# Walking Through a Designed Binder for a DUF3168 Domain Protein, Swap by Swap

The target is a DUF3168 domain-containing protein from *Acinetobacter rudis*.

Target sequence: MTVLPIFKMIRTNADLLKIFGDRIYDSEAPLETKAPYIVWQIVSGTPYRGIDCAGDTDNLMFQVMIYDTNQLKAMQLREQVRQVLENDCIINNSQINLKDPVTKLHGRGFDANWILER

Starting binder sequence: NSSEEDEEELEDVFKNLANAVKMFFDRMRRLGRRARRRGMSPREVRRRARNIFRHFLNYIPELLEVLQEVLRRLAAQ

Folding the sequences together gives this model.
Amino acid sequence: MTVLPIFKMIRTNADLLKIFGDRIYDSEAPLETKAPYIVWQIVSGTPYRGIDCAGDTDNLMFQVMIYDTNQLKAMQLREQVRQVLENDCIINNSQINLKDPVTKLHGRGFDANWILER
Amino acid sequence: NSSEEDEEELEDVFKNLANAVKMFFDRMRRLGRRARRRGMSPREVRRRARNIFRHFLNYIPELLEVLQEVLRRLAAQ
Repeated sequence: MTVLPIFKMIRTNADLLKIFGDRIYDSEAPLETKAPYIVWQIVSGTPYRGIDCAGDTDNLMFQVMIYDTNQLKAMQLREQVRQVLENDCIINNSQINLKDPVTKLHGRGFDANWILER
Repeated sequence: NSSEEDEEELEDVFKNLANAVKMFFDRMRRLGRRARRRGMSPREVRRRARNIFRHFLNYIPELLEVLQEVLRRLAAQ
């Protein structure tokens, strides 16, 4: 695996694929992107290429944000995404809540550590 | 219709709560099955279970904040 598989993991889940399609973006979503959508980004370090599993920790910290027009839906979608990613990473307890003043979308997110075993 | 919309949102909060409980138990069951299939160490299983539980416990106050907001709007009508 040569990159963080967030895009792939989300799209291989049938329910999430139906909800998000390809609206899963690194760092920034295009202007006028239809809700709901996901924006993810690395928040510490450079992505470690070539790691699929590790016996000792390589630790990448990243953030995932879900944006939607309804705050309860955004909260629920955040939890669904968290469930999918938990198989391969440790999800931190951070809960990020905001409302974008330009788009008026509710953002709900979390931070995670990608811990690979060798 | 503001009042009708607020009452619908109130119902949605309770549906969200019920779903959160279901998701919590489903996540714990999946962890147990995965731990047996993959042979996870007891330490790793406990760590993952603690995280699932912690996420659930953090979700409830977040949901209650939404409930309080909805109830405040209904009381003002």

Every structure and every binding effect described here is a computer prediction; none of it has been measured in a laboratory.

## 1. I52R

The sequence containing I52R is predicted to bind the target more tightly. Position 52 lies on the binder's second helix, where Ile52 only grazes the target's Glu86. Arg52 packs against Glu86, forms a salt bridge with it and hydrogen-bonds to the target's Asn87. The binder's Arg34 gives up its own hydrogen bond to Asn87. The likely reason for the gain is charge: a positive side chain suits an acidic neighbor better than a greasy one does. Arg52 joins the current lead.

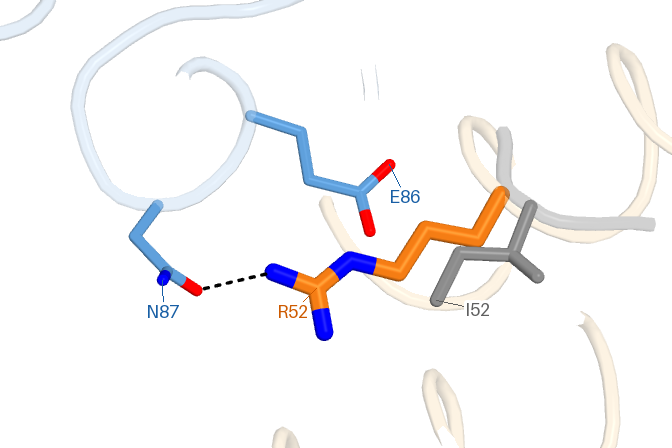
Close-up of I52R, with the old side chain in gray, the new one in orange and the target's Glu86 and Asn87 in blue. Throughout, dashed lines are the polar contacts of just the one model drawn; the text goes by what most predictions agree on, which may be fewer bonds.

## 2. N16T

With N16T, this binder is predicted to grip the target better. Position 16 is on the binder's first helix, beside the target's Leu72 and Gln76. Asn16 makes only slight contact with either. Thr16 packs against both and hydrogen-bonds to Gln76. Elsewhere, the binder's Val66 gains packing on the target's Met75, while the binder's Met23 loses packing on Gln83. Threonine has both a methyl and a hydroxyl group, which probably suits a spot with one greasy and one polar neighbor. Thr16 is carried forward.

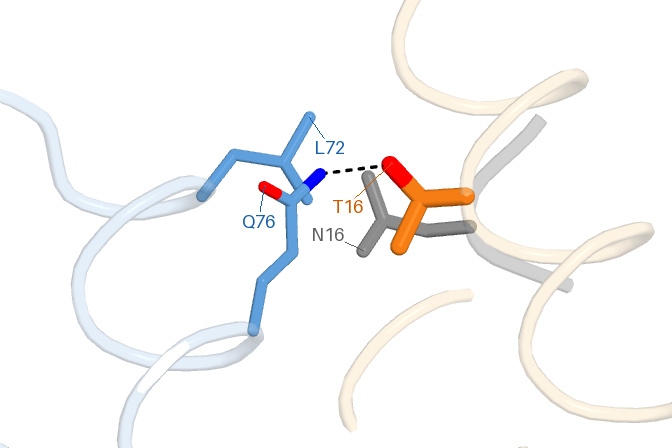
Close-up of N16T beside the target's Leu72 and Gln76.

## 3. E69D

Predicted change in binding for E69D: none. Glu69 sits toward the end of the binder's second helix and just brushes the target's Gln71. Asp69, with the same charge on a shorter side chain, has no lasting contact with the target at all. Since Glu69 was contributing so little, there was probably little to lose. The current lead keeps Glu69.

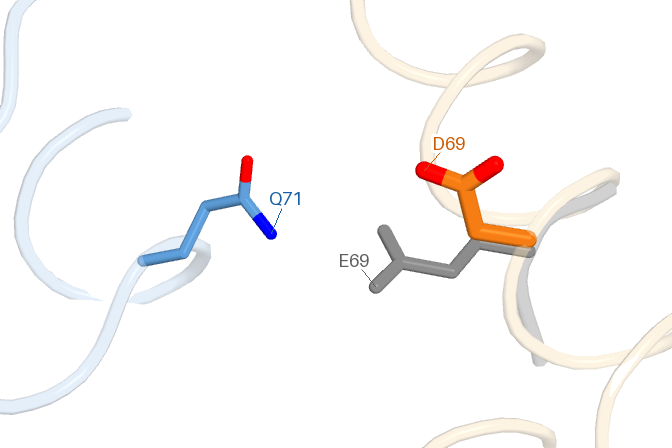
Close-up of E69D near the target's Gln71.

## 4. Y59E

With Y59E, binding is predicted to weaken. In the current lead, Tyr59, on the binder's second helix, packs on the target's Met75 and Glu79. Glu59 still packs on Glu79 but no longer on Met75, and it brings a negative charge close to Glu79's own. The binder's Val66 also loses its packing on Met75. Repulsion between the two acids, together with the lost aromatic surface, is the likely cause. Tyr59 stays.

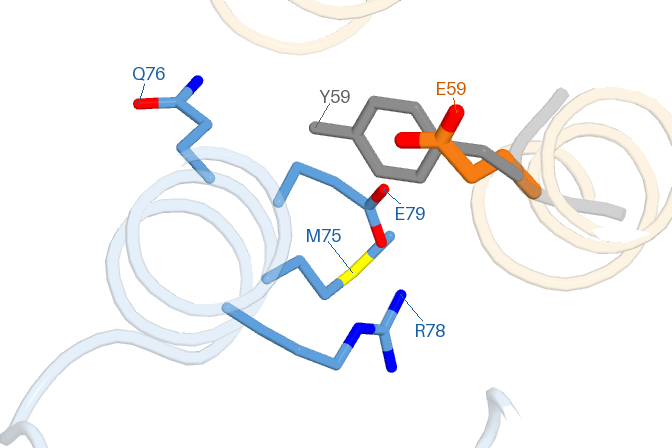
Close-up of Y59E with the target's Met75, Gln76, Arg78 and Glu79.

## 5. E69L

The predicted effect of E69L on binding is null. This step returns to position 69, now trading the acid for a greasy side chain. Leu69 brushes the target's Gln71 just as lightly as Glu69 does. Elsewhere, the binder's Arg48 picks up a salt bridge with the target's Glu117, yet the overall prediction does not move, and the contacts don't explain why that bridge adds nothing. The current lead again keeps Glu69.

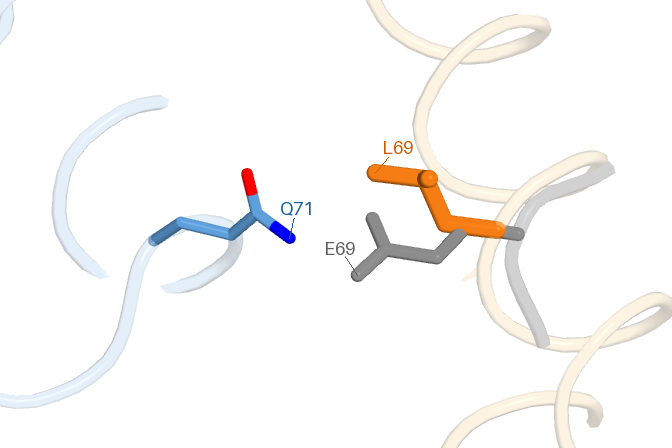
Close-up of E69L near the target's Gln71.

## 6. M23Q

When M23Q is introduced into the current lead, predicted binding holds steady. Met23, on the binder's first helix, packs on the target's Glu79. Gln23 gives up that packing for a hydrogen bond to the target's Gln83. Around it, contacts are reshuffled: the binder's Arg54 bonds to the backbone of the target's Asn92, and its His55 bonds to Ser94 instead of Arg82, while Arg30 loses its bond to Gln83. The gains and losses seem to offset one another. Met23 stays.

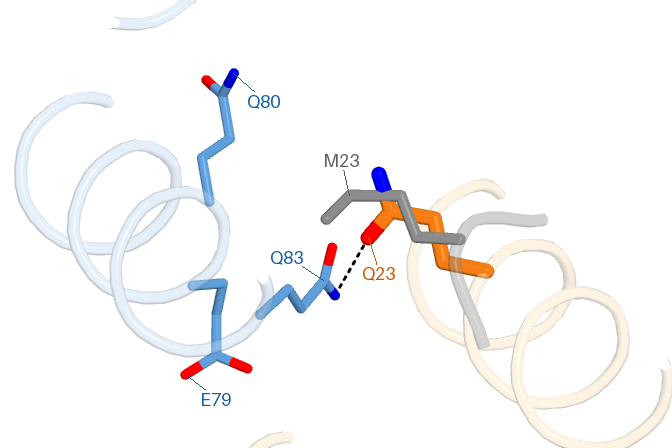
Close-up of M23Q with the target's Glu79, Gln80 and Gln83.

## 7. M23E/E62L

The sequence containing M23E/E62L is predicted to bind the target much more loosely. Before the change, Met23 packs on the target's Glu79. Glu62, on the binder's second helix, does far more: it packs on Met75, forms a salt bridge with Arg78, and hydrogen-bonds to Gln95 and Asn97. With both swaps in place, the prediction no longer settles on a reliable docked arrangement, so there are no new contacts to read. Leucine cannot replace Glu62's charge, which may matter here, but the pair does not show which swap does the harm. Neither is kept.

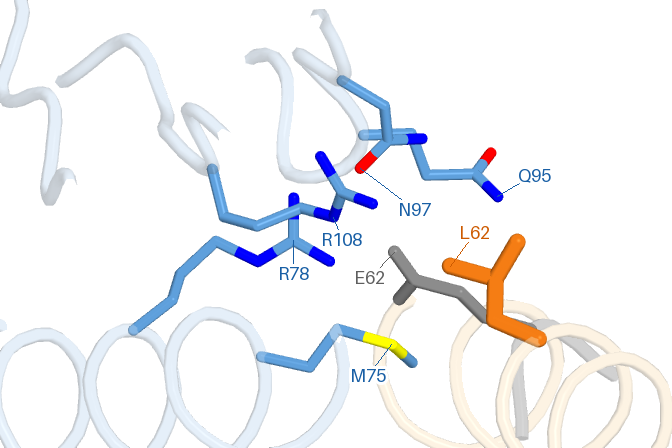
Close-up of E62L, from the pair M23E/E62L, with the target's Met75, Arg78, Gln95, Asn97 and Arg108.

## 8. R52V

With R52V, this binder is predicted to grip the target worse. The swap puts a greasy side chain back at position 52. Arg52 packs on the target's Glu86, forms a salt bridge with it and hydrogen-bonds to Asn87; Val52 has no steady contact with the target. The binder's Arg30 also loses its hydrogen bond to Gln83. Valine is short and uncharged, so it presumably cannot replace what arginine offers an acidic neighbor. Arg52 stays.

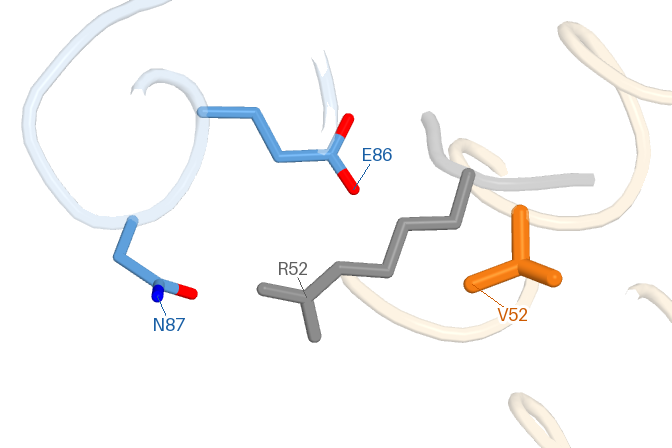
Close-up of R52V with the target's Glu86 and Asn87.

## 9. N58T

Predicted change in binding for N58T: none. Asn58, on the binder's second helix, lightly touches the target's Asn93 and Gln95. Thr58 packs more firmly on Gln95 but no longer reaches Asn93. One modest contact replaces two faint ones, which may be why the balance hardly shifts. The current lead keeps Asn58.

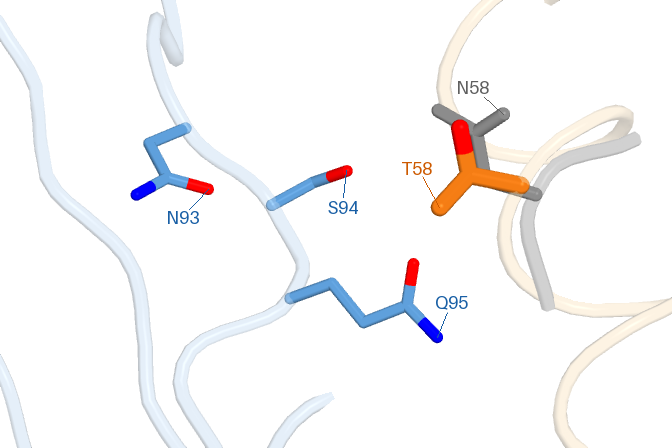
Close-up of N58T with the target's Asn93, Ser94 and Gln95.

## 10. V66F

With V66F, binding is predicted to improve. Val66, on the binder's second helix, packs on the target's Gln71 and Met75. Phe66 covers both and adds Leu72. In exchange, the binder's Tyr59 and Leu63 lose their packing on Met75. The larger aromatic ring probably offers more greasy surface to Leu72 and Met75 than valine can. Phe66 joins the current lead.

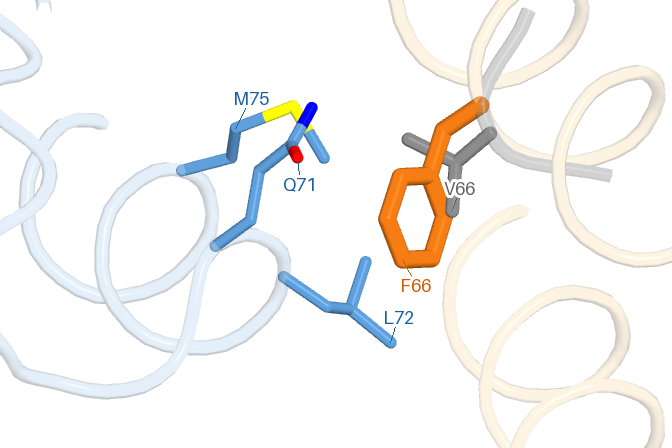
Close-up of V66F with the target's Gln71, Leu72 and Met75.

## 11. R27Y/R52L

The predicted effect of R27Y/R52L on binding is strongly unfavorable. Arg27, on the binder's first helix, forms salt bridges with the target's Glu79 and Glu86 and packs on Gln83, though it also sits near the like-charged Arg82. Tyr27 packs only on Glu86. Leu52 barely touches Arg82 and Glu86, where Arg52 had a salt bridge to Glu86 and a hydrogen bond to Asn87. The whole binder shifts, and Arg30 and His55 each lose a hydrogen bond to the target. R52V alone was already predicted to weaken binding, so the loss of Arg52 probably contributes; the share due to Tyr27 is unknown. Both arginines stay.

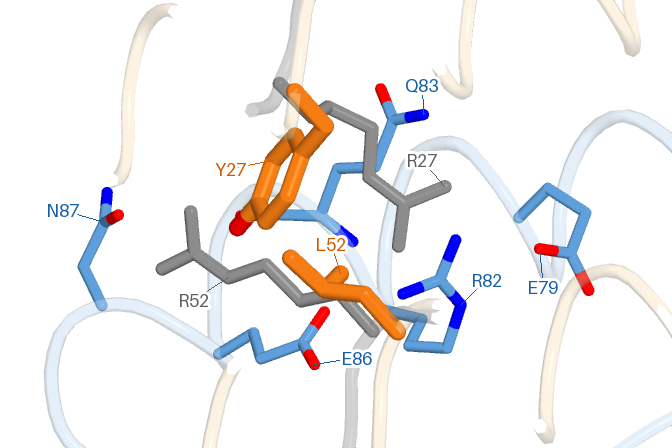
Close-up of R27Y/R52L with the target's Glu79, Arg82, Gln83, Glu86 and Asn87.

## 12. E62K

When E62K is introduced into the current lead, predicted binding declines sharply. Glu62 is among the binder's busiest residues: it forms salt bridges with the target's Arg78 and Arg108, hydrogen-bonds to Gln95 and Asn97, and packs on Met75 and Gln95. With Lys62, the prediction finds no dependable placement for the binder. Reversing the charge sets a positive side chain against two arginines, and repulsion is the likely cause. Glu62 stays.

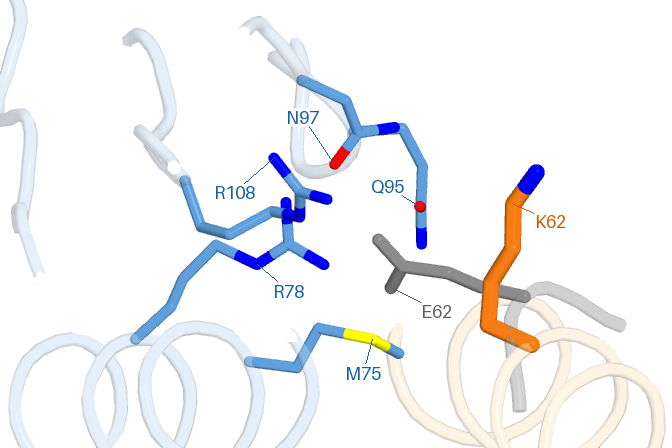
Close-up of E62K with the target's Met75, Arg78, Gln95, Asn97 and Arg108.

## 13. N51Q/R52I

The sequence containing N51Q/R52I is predicted to bind the target much more loosely. Asn51, on the binder's second helix, hydrogen-bonds to the backbone of the target's Ile91; Gln51 merely grazes Glu86. Ile52 makes no steady contact, so Arg52's links to Glu86 and Asn87 disappear. Nearby, the binder's Arg27 loses packing on Gln83, while Arg30 and His55 each lose a hydrogen bond. Losing arginine's charge beside Glu86 probably accounts for part of the drop, but N51Q has not been tried alone. The current lead keeps Asn51 and Arg52.

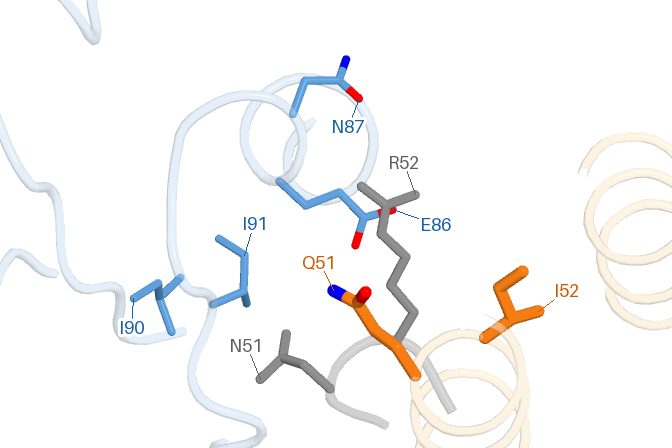
Close-up of N51Q/R52I with the target's Glu86, Asn87, Ile90 and Ile91.

## 14. R27S/E69Q

With R27S/E69Q, this binder is predicted to grip the target better. Arg27 leaves behind its salt bridges to the target's Glu79 and Glu86, but also its like-charged neighbor Arg82. Ser27 keeps a hydrogen bond to Glu86. The binder's Met23 now packs on Gln80 and Gln83, and its backbone hydrogen-bonds to Gln83; Phe66 loses packing on Met75. Gln69 only brushes Gln71. Relief from the repulsion near Arg82 may help, though the two swaps were not separated. Both Ser27 and Gln69 are carried forward.

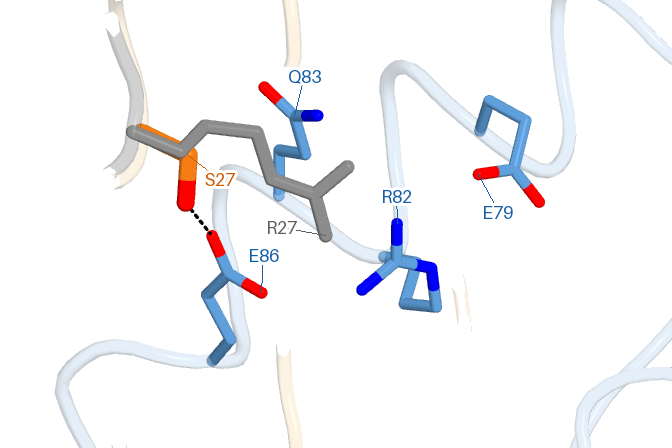
Close-up of R27S, from the pair R27S/E69Q, with the target's Glu79, Arg82, Gln83 and Glu86.

## 15. R30L

Predicted change in binding for R30L: a large decrease. Arg30, on the binder's first helix, hydrogen-bonds to the target's Gln83 and forms a salt bridge with Glu86. With Leu30, the binder docks in a different pose, in which the leucine packs on the target's Asp88, Ile90 and Ile115. Losing a positive charge beside Glu86 is a likely contributor, and the new greasy contacts evidently do not make up for it. Arg30 stays.

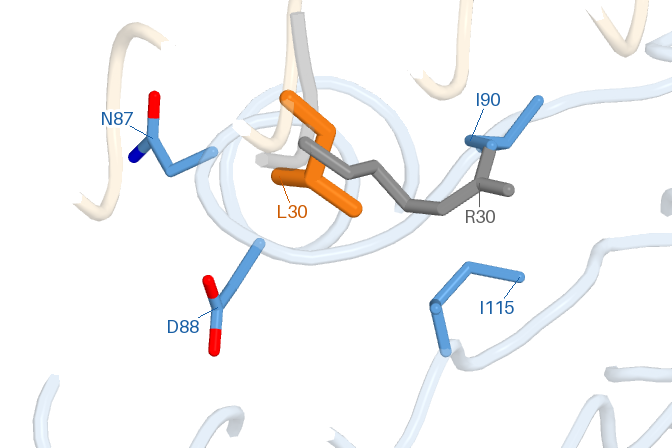
Close-up of R30L, with the old binder laid onto the new pose and the target's Asn87, Asp88, Ile90 and Ile115 drawn.

## 16. N58D

With N58D, binding is predicted to hold steady. Asn58 lightly touches the target's Ser94 and Gln95. Asp58 packs on Gln95, and the binder's backbone at this position hydrogen-bonds to the same residue. That bond does not come from the new acid group, so the swap's own chemistry adds little that is visible. The current lead keeps Asn58.

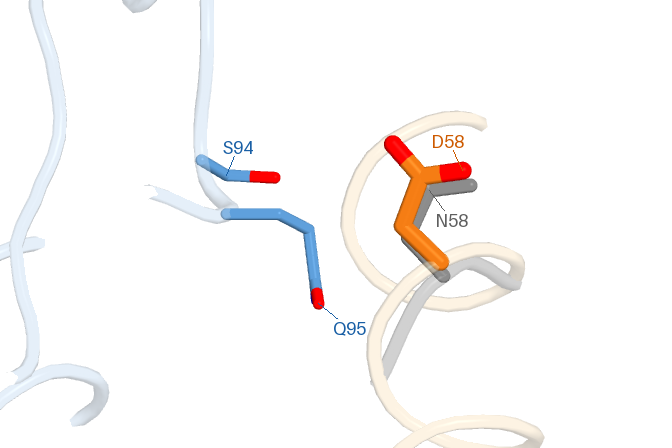
Close-up of N58D with the target's Ser94 and Gln95.

## 17. H55N/N58D

The predicted effect of H55N/N58D on binding is favorable. His55, on the binder's second helix, packs on the target's Arg82, Ile91 and Ser94 and hydrogen-bonds to Ser94 and the backbone of Ile91. Asn55 keeps the packing but loses both bonds. Asp58 now packs on and hydrogen-bonds to Ser94, and its backbone bonds to Gln95. Elsewhere, the binder's Arg34 gains a salt bridge with Glu117, and Asn51 packs on Ile90 and Ile91. N58D alone changed nothing, so the gain seems to need H55N, either by itself or in combination. Both swaps are carried forward.

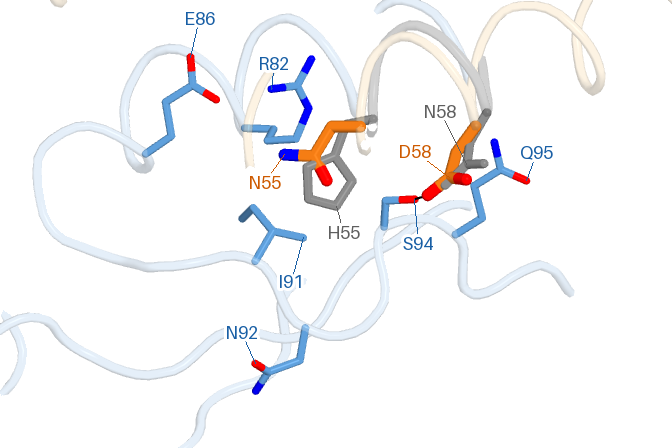
Close-up of H55N/N58D with the target's Arg82, Glu86, Ile91, Asn92, Ser94 and Gln95.

The overall best is this last lead, carrying N16T, R27S, I52R, H55N, N58D, V66F and E69Q. It is predicted to bind far better than the starting design.

Final binder sequence: NSSEEDEEELEDVFKTLANAVKMFFDSMRRLGRRARRRGMSPREVRRRARNRFRNFLDYIPELLEFLQQVLRRLAAQ

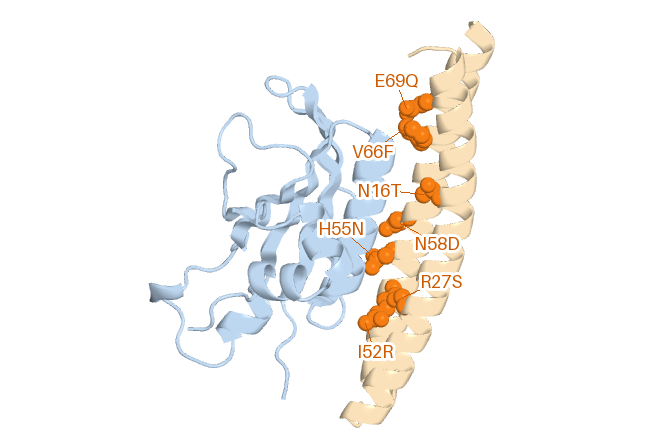
The whole final complex, with the target in pale blue, the binder in pale orange and the side chains that differ from the start as orange spheres.

## What this target wants from a binder

The predictions favor matching each patch of the target with its own chemistry. Around the target's Leu72 and Met75, they favor greasy or aromatic surface: Phe66 over valine, and Tyr59 over glutamate, with Leu63 packing alongside. Thr16 fits the mixed edge at Leu72 and Gln76.

Next to the target's Glu86, they favor arginine at position 52. This is the best-supported lesson, since adding it alone helps and replacing it alone with valine hurts; leucine and isoleucine also fared badly, though each came with a second swap. Arg30 appears important too, on the evidence of one leucine swap. Positive charge is not needed everywhere, however: Ser27 was accepted in place of arginine, as part of a pair.

Facing the target's Arg78 and Arg108, they favor an acid at position 62. Lysine there is sharply unfavorable, and leucine did badly in a pair. Along the stretch from Ile90 to Gln95, small polar side chains at 51, 55 and 58 suit the final design, although the separate worth of Asn51 and Asn55 is untested.

Positions 23 and 69 look more forgiving: glutamine at 23 changed nothing, nor did aspartate or leucine at 69. What the predictions advise against is an acid near the target's Glu79, a positive charge near Arg78 and Arg108, and a greasy side chain where arginine meets Glu86.